Side chain changes in a minibinder against a Streptomyces GntR-type protein

The target was an HTH gntR-type domain-containing protein from Streptomyces.

Target sequence: MTELPRYEYVKLADAIEADIASGKLPQGAALPGERAMTDLYRVSIGTVRRAVVELRKRGLVATLPAKGTYVIGMPGGTDDSPGESEPEA

Starting minibinder: MEHEEFYETILRAVEAAGPRRLRNHRRILRAIEATLGRSGLLSPREMASFREVVRRLVAEIDRRLAQ

Predicted structure:
């Protein structure tokens, strides 16, 4: 049983998240195209696509089909929940 | 809706966000809108649809910030 692509996409998503956190991928920036990411990270196109799905689930990116995937969130495990609105004090 | 996947992704993030992330999302949405408007990547019809998506998301953000 070869479940390696599933594990690889998590590692890729983690790497991209780290780049978002460090600022290498700025807020609002487009990710490299899918083909560029397969070359850059040495993974299959299927792994790239699964990694992007994972990043969307994490709230870090949003995709415009055929137009690009854009950074829309910052990692850091912020508990910037609705309850953290302007300090009540 | 033409940009439904983008809309749903951002809406989900907005629903989980506090005030600092809401303001950041609004700023980012406007930046993406401006960049795409200059880029020529979207047809005029696609761009009009995208601007409407941004307007809806910003309105939701502003509603939440007003609470």
């Amino acid at each position: 049983m070869t479940e390696l692509p599933r594990y690889e996409y998590v590692k890729l998503a983690d790497a991209i998240e780290a780049d978002i956190a460090s600022g290498k991928l700025p807020q609002g920036a487009a990710l490299p195209g899918e083909r560029a990411m397969t070359d850059l990270y040495r993974v299959s196109i299927g792994t790239v696509r699964r990694a992007v799905v994972e990043l969307r689930k994490r709230g870090l990116v949003a995709t415009l089909p055929a137009k690009g995937t854009y950074v829309i969130g910052m990692p850091g495990g912020t508990d910037d929940s609705p309850g953290e609105s302007e300090p009540e004090a | 809706m033409e940009h439904e996947e983008f809309y749903e992704t951002i809406l989900r993030a907005v629903e989980a966000a506090g005030p600092r992330r809401l303001r950041n999302h609004r700023r980012i949405l406007r930046a993406i809108e401006a960049t795409l408007g200059r880029s020529g990547l979207l047809s005029p019809r696609e761009m009009a649809s995208f601007r409407e998506v941004v307007r809806r998301l910003v309105a939701e953000i502003d509603r939440r910030l007003a609470q």

Every structure and effect on binding here was computed by prediction, and none was measured.

The first mutant carried I28A in the binder's second helix, where isoleucine had rested against target Q27 and I72. Relative to the start, it was predicted to strongly favor complex formation, and it became the parent. Alanine kept both contacts, and binder N24 gained a hydrogen bond to target Q27. The smaller side chain probably let the helix settle closer to these target loops.

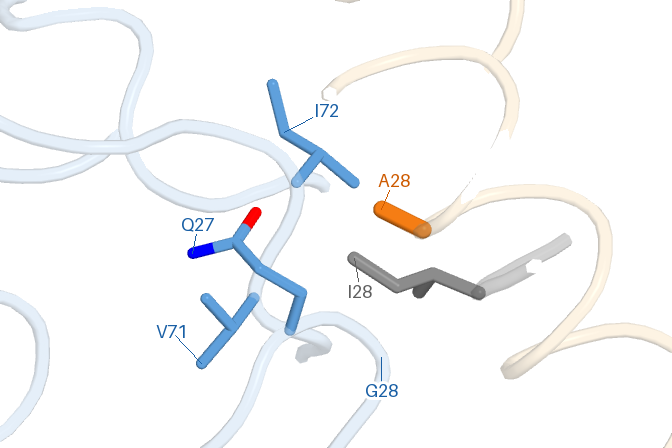
I28A near target Q27 and I72, with the old side chain gray, the new one orange and target residues blue. The close-ups each come from a single predicted structure, whose polar contacts are dashed; the description keeps to bonds found in a majority of the models.

Next came L22Y with E46D. Binder L22 had no stable contact, while E46 formed a salt bridge with target K67. The mutant showed greatly reduced predicted binding. Neither new residue held on to the target. Aspartate may have been too short to reach the lysine, though the two changes were not separated.

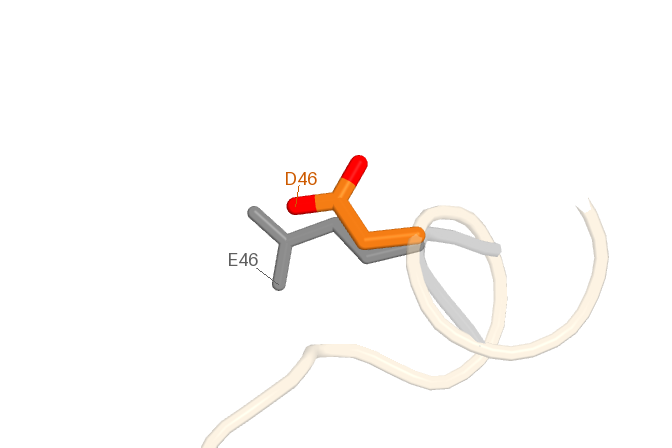
E46D, with the parent overlaid on the mutant's pose.

E5A and F6L altered the first helix, where E5 paired with target R56 and F6 lay across target A62, T63 and L64. Modelled binding suffered badly. No reliable binding mode emerged, so the loss of the charge, the ring or both could have been responsible.

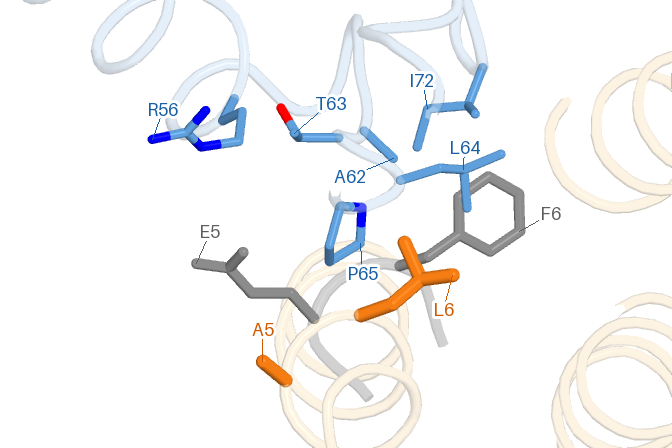
E5A and F6L near target R56, A62, T63 and L64.

F6E replaced the same ring, alongside A31S at an alanine that grazed target Q27 and G28. The expected strength of binding shrank sharply. The binder could not be placed with confidence. A carboxylate would plausibly be costly to bury against the largely nonpolar patch on the target strand.

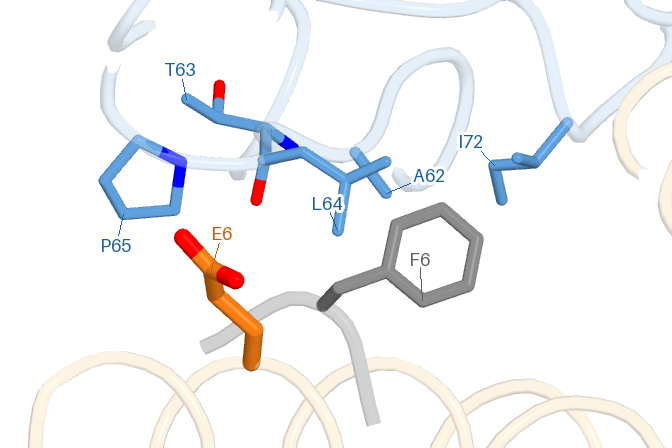
F6E, overlaid on the parent's pose, near target A62, T63 and L64.

R21M removed an arginine that made a salt bridge with target D79 and a hydrogen bond to the target G77 backbone. Relative to the parent, it seemed to leave predicted complex formation about the same, and it was not kept. Methionine leaned on target M74 instead. Either the polar contacts were worth little or the new packing offset their loss.

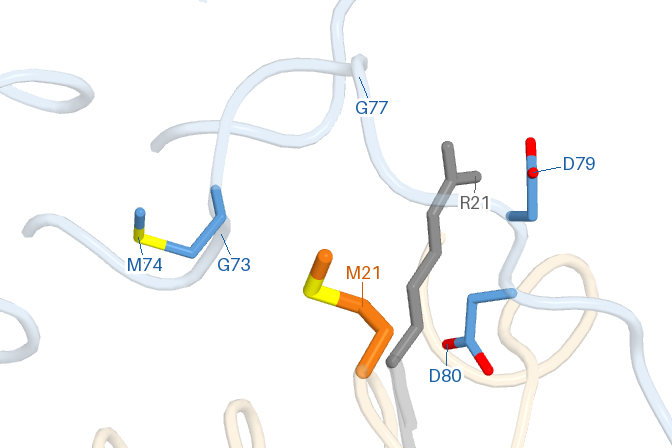
R21M near target M74, G77 and D79.

A17N changed a loop residue with no lasting contact, and H25L replaced a histidine that touched target I72 and hydrogen bonded to its backbone. This mutant showed reduced computed binding. Leucine still touched I72 but could not supply that bond, and binder contacts with target A62, T63 and K67 were lost. Histidine may have helped position the binder.

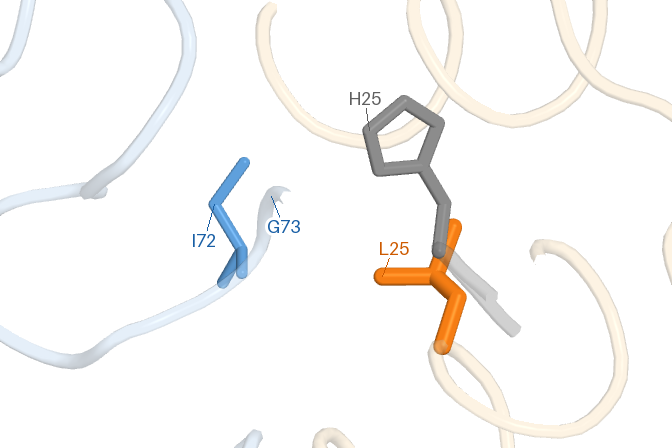
H25L beside target I72 and G73.

H3L and F6Y changed two residues that both sat against target L64. Predicted binding suffered heavily. Binder L3 only brushed L64, and Y6 kept target A62 and L64 but lost T63. The added hydroxyl may have fitted poorly, although the change at position 3 could equally have mattered.

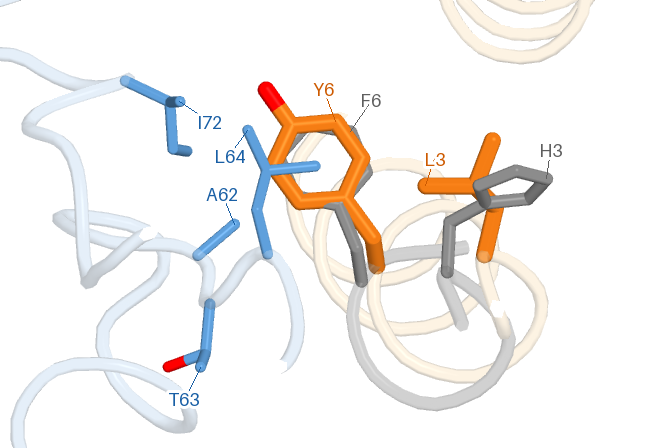
H3L and F6Y near target A62, T63 and L64.

N24D and F50D replaced the asparagine bonded to target Q27 and a third-helix ring resting on target L64. Modelled binding strength fell steeply. Binder D24 moved to target M74, and D50 paired with target K67, which lost its hydrogen bond to the binder L41 backbone. The new salt bridge apparently could not make up for the lost packing and hydrogen bonds.

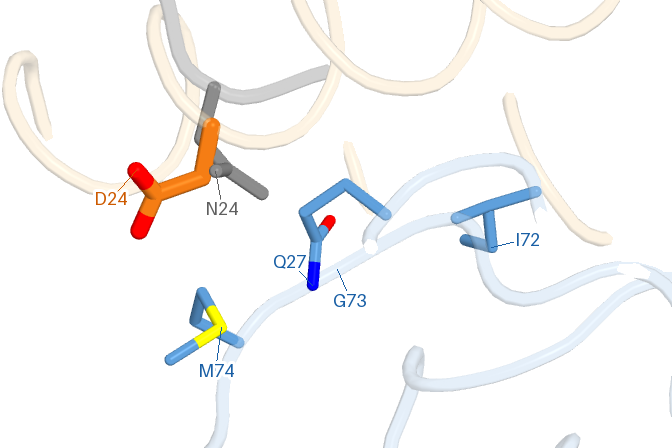
N24D near target Q27 and M74.

R21I and L36I, both in the second helix, changed the arginine paired with target D79 and a leucine lightly touching target L64 and Y70. They were predicted to strongly disfavor complex formation. Binder I21 skimmed target T78, I36 met target Y70, and binder E5 lost its salt bridge. Since methionine had been tolerated at 21, a possible cause was beta branching, which suits helices less well.

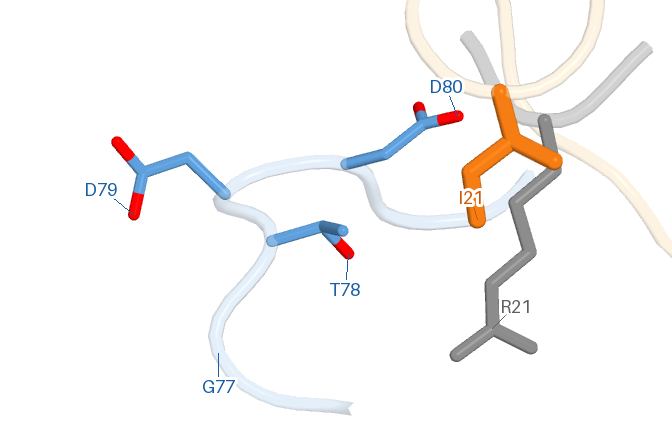
R21I near target T78 and D79.

N24R and A28S changed two neighbors of target Q27, the alanine also touching target I72. The mutant showed far weaker predicted binding. Binder R24 reached target M74 and D79, while S28 hydrogen bonded to Q27 but left I72. The new polar contacts were probably a poor trade for close nonpolar packing.

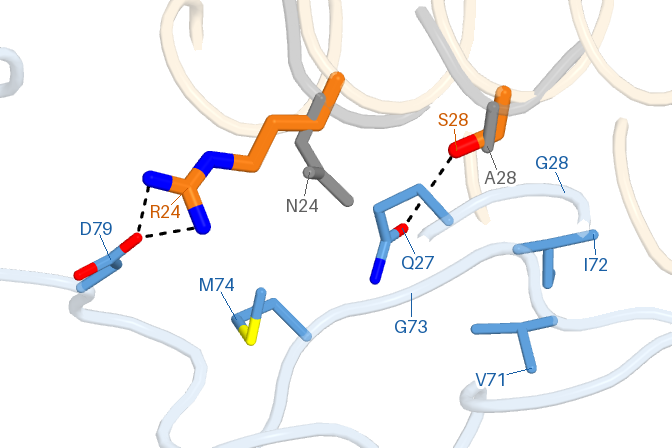
N24R and A28S near target Q27, I72, M74 and D79.

L22Y, at a position without steady contacts, was then paired with H25S, at the histidine bonded to target I72. Computed binding suffered. Binder Y22 found no partner, S25 hardly reached I72, and the binder shifted, with its F6 leaving target A62 and T63. This again suggested a positioning role for histidine.

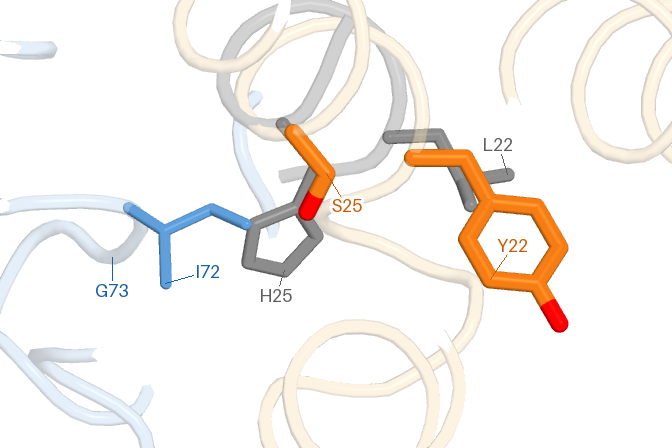
L22Y and H25S, shown with target I72 and G73.

A28I and I32F enlarged residues a helical turn apart, the first facing target Q27 and I72, the second target G28 and Y70. Expected binding strength dropped sharply. No trustworthy arrangement of the complex was found, likely because this face of the helix had no room for the bulk.

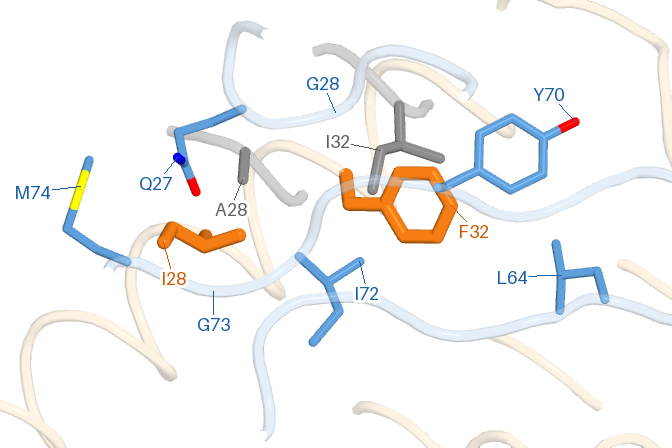
A28I and I32F near target Q27, G28, Y70 and I72.

E2K, at a loop residue with no regular partner, was combined with F6E, at the ring covering target A62 through L64. Relative to the parent, the pair seemed to heavily disfavor complex formation in the prediction. As with the earlier F6E mutant, no dependable pose resulted, which cast suspicion on the shared change.

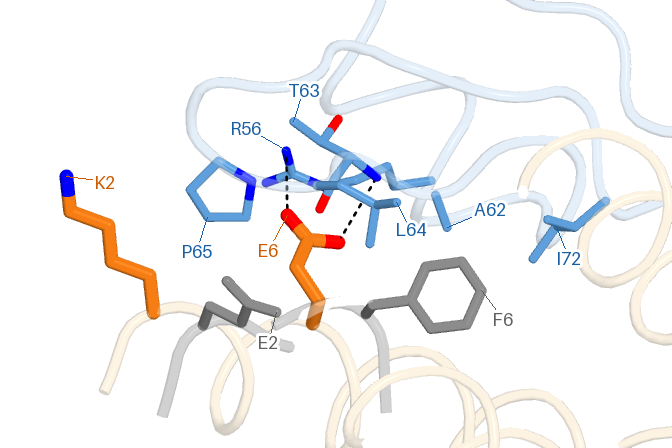
E2K and F6E, shown with target A62, L64 and P65.

E5V removed the glutamate paired with target R56, and A28I restored isoleucine beside target Q27 and I72. The mutant showed much poorer modelled binding. Valine only grazed target R56 and T63. Isoleucine kept both neighbors, but binder N24 lost its hold on Q27. This mirrored the first mutant, so bulk at 28 probably explained much of the loss.

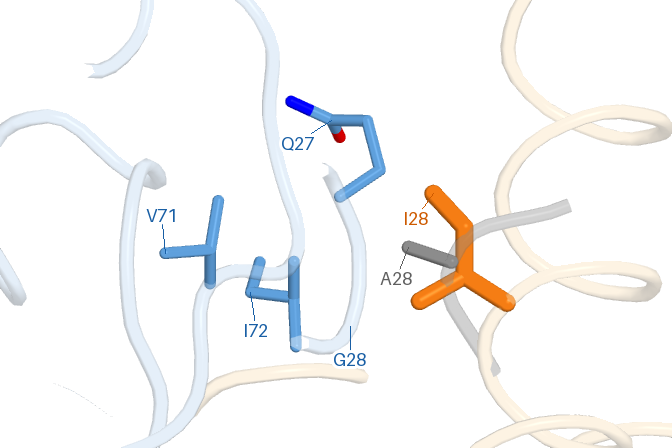
A28I near target Q27 and I72.

A28G and I32V trimmed the alanine against target Q27 and I72 and the isoleucine against target G28 and Y70. Predicted binding improved, and this mutant became the parent. The glycine lightly touched target Q27, V71 and I72, and the valine kept Y70. Binder N24 and H25 lost their earlier hydrogen bonds, but binder E5, F6 and R20 gained contacts with target P65, I72 and D79, respectively. A flatter helix face may have let the binder reseat.

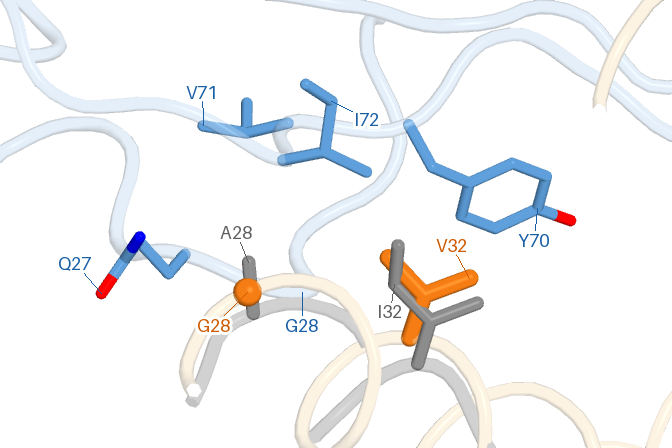
A28G and I32V near target Q27, Y70 and I72.

I10A shortened a first-helix residue lying on target A62 and I72, and R27L replaced a second-helix arginine touching target Q27. The computed strength of binding grew, and both changes were carried forward. Binder A10 scarcely met I72, and L27 had no steady contact. However, binder H25 traded its bond to the target G59 backbone for one to I72, binder L29 reached I72, and binder V32 reached target G28. Any benefit was probably indirect and could not be assigned to either change.

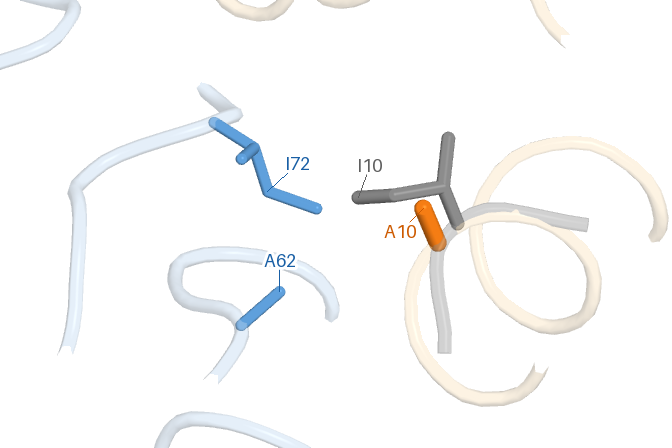
I10A near target A62 and I72.

R21H changed an arginine that now just brushed target G76, and V32L changed the valine against target G28 and Y70. The pair was predicted to strongly disfavor complex formation. Histidine settled against G76, leucine kept both neighbors, and binder E46 regained its salt bridge with target K67, but binder T35 lost its hydrogen bond to the target G28 backbone. Leucine may have pushed the helix outward, though the contacts did not explain so large a drop.

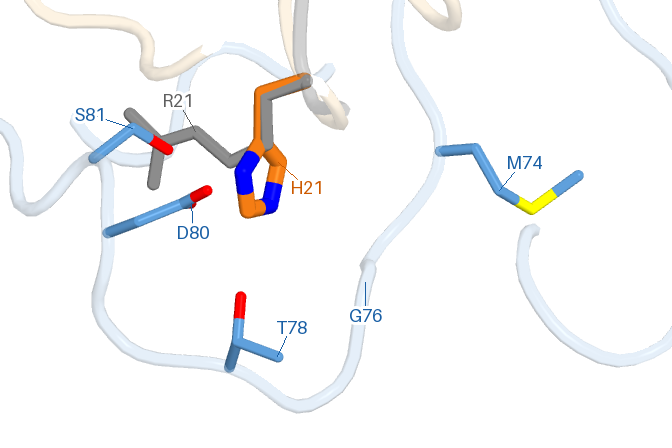
R21H near target G76, with the parent overlaid on the mutant's pose.

The best design overall was the parent carrying I10A, R27L, I28G and I32V relative to the start. It was predicted to bind far better than the starting design, with a confidently modelled interface.

Its sequence: MEHEEFYETALRAVEAAGPRRLRNHRLGLRAVEATLGRSGLLSPREMASFREVVRRLVAEIDRRLAQ

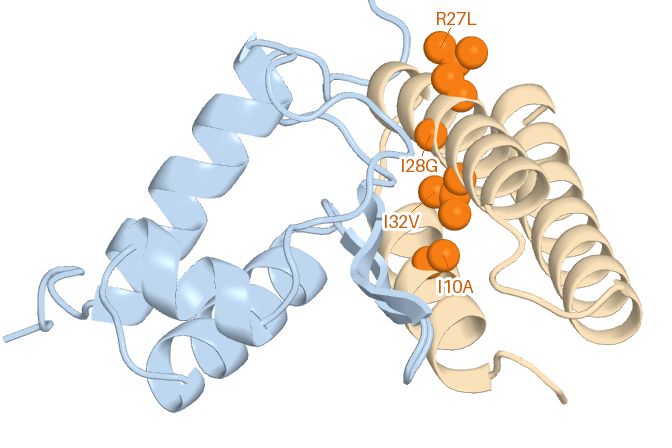
The whole final complex, with the target pale blue, the binder pale orange and side chains that differ from the start as orange spheres.

Taken together, the predictions favored nonpolar cover for target A62, L64, Y70 and I72, supplied by binder F6, L29, V32, L36 and F50, with H3 also against L64. Every mutant that replaced F6, whether with leucine, tyrosine or glutamate, fared far worse, although each carried a second change. Facing target Q27, G28 and Y70, the predictions preferred small side chains: glycine or alanine at binder 28 and, alongside the glycine, valine at 32. Alanine at 10 was favored together with leucine at 27.

Among polar groups, they favored keeping binder H25 by the target I72 backbone, and the best design also had hydrogen bonds from T35 to target G28 and from the L41 backbone to target K67. They argued against bulk at binder 28 or 32, acidic residues at 6 or 50, and giving up close packing to gain a salt bridge.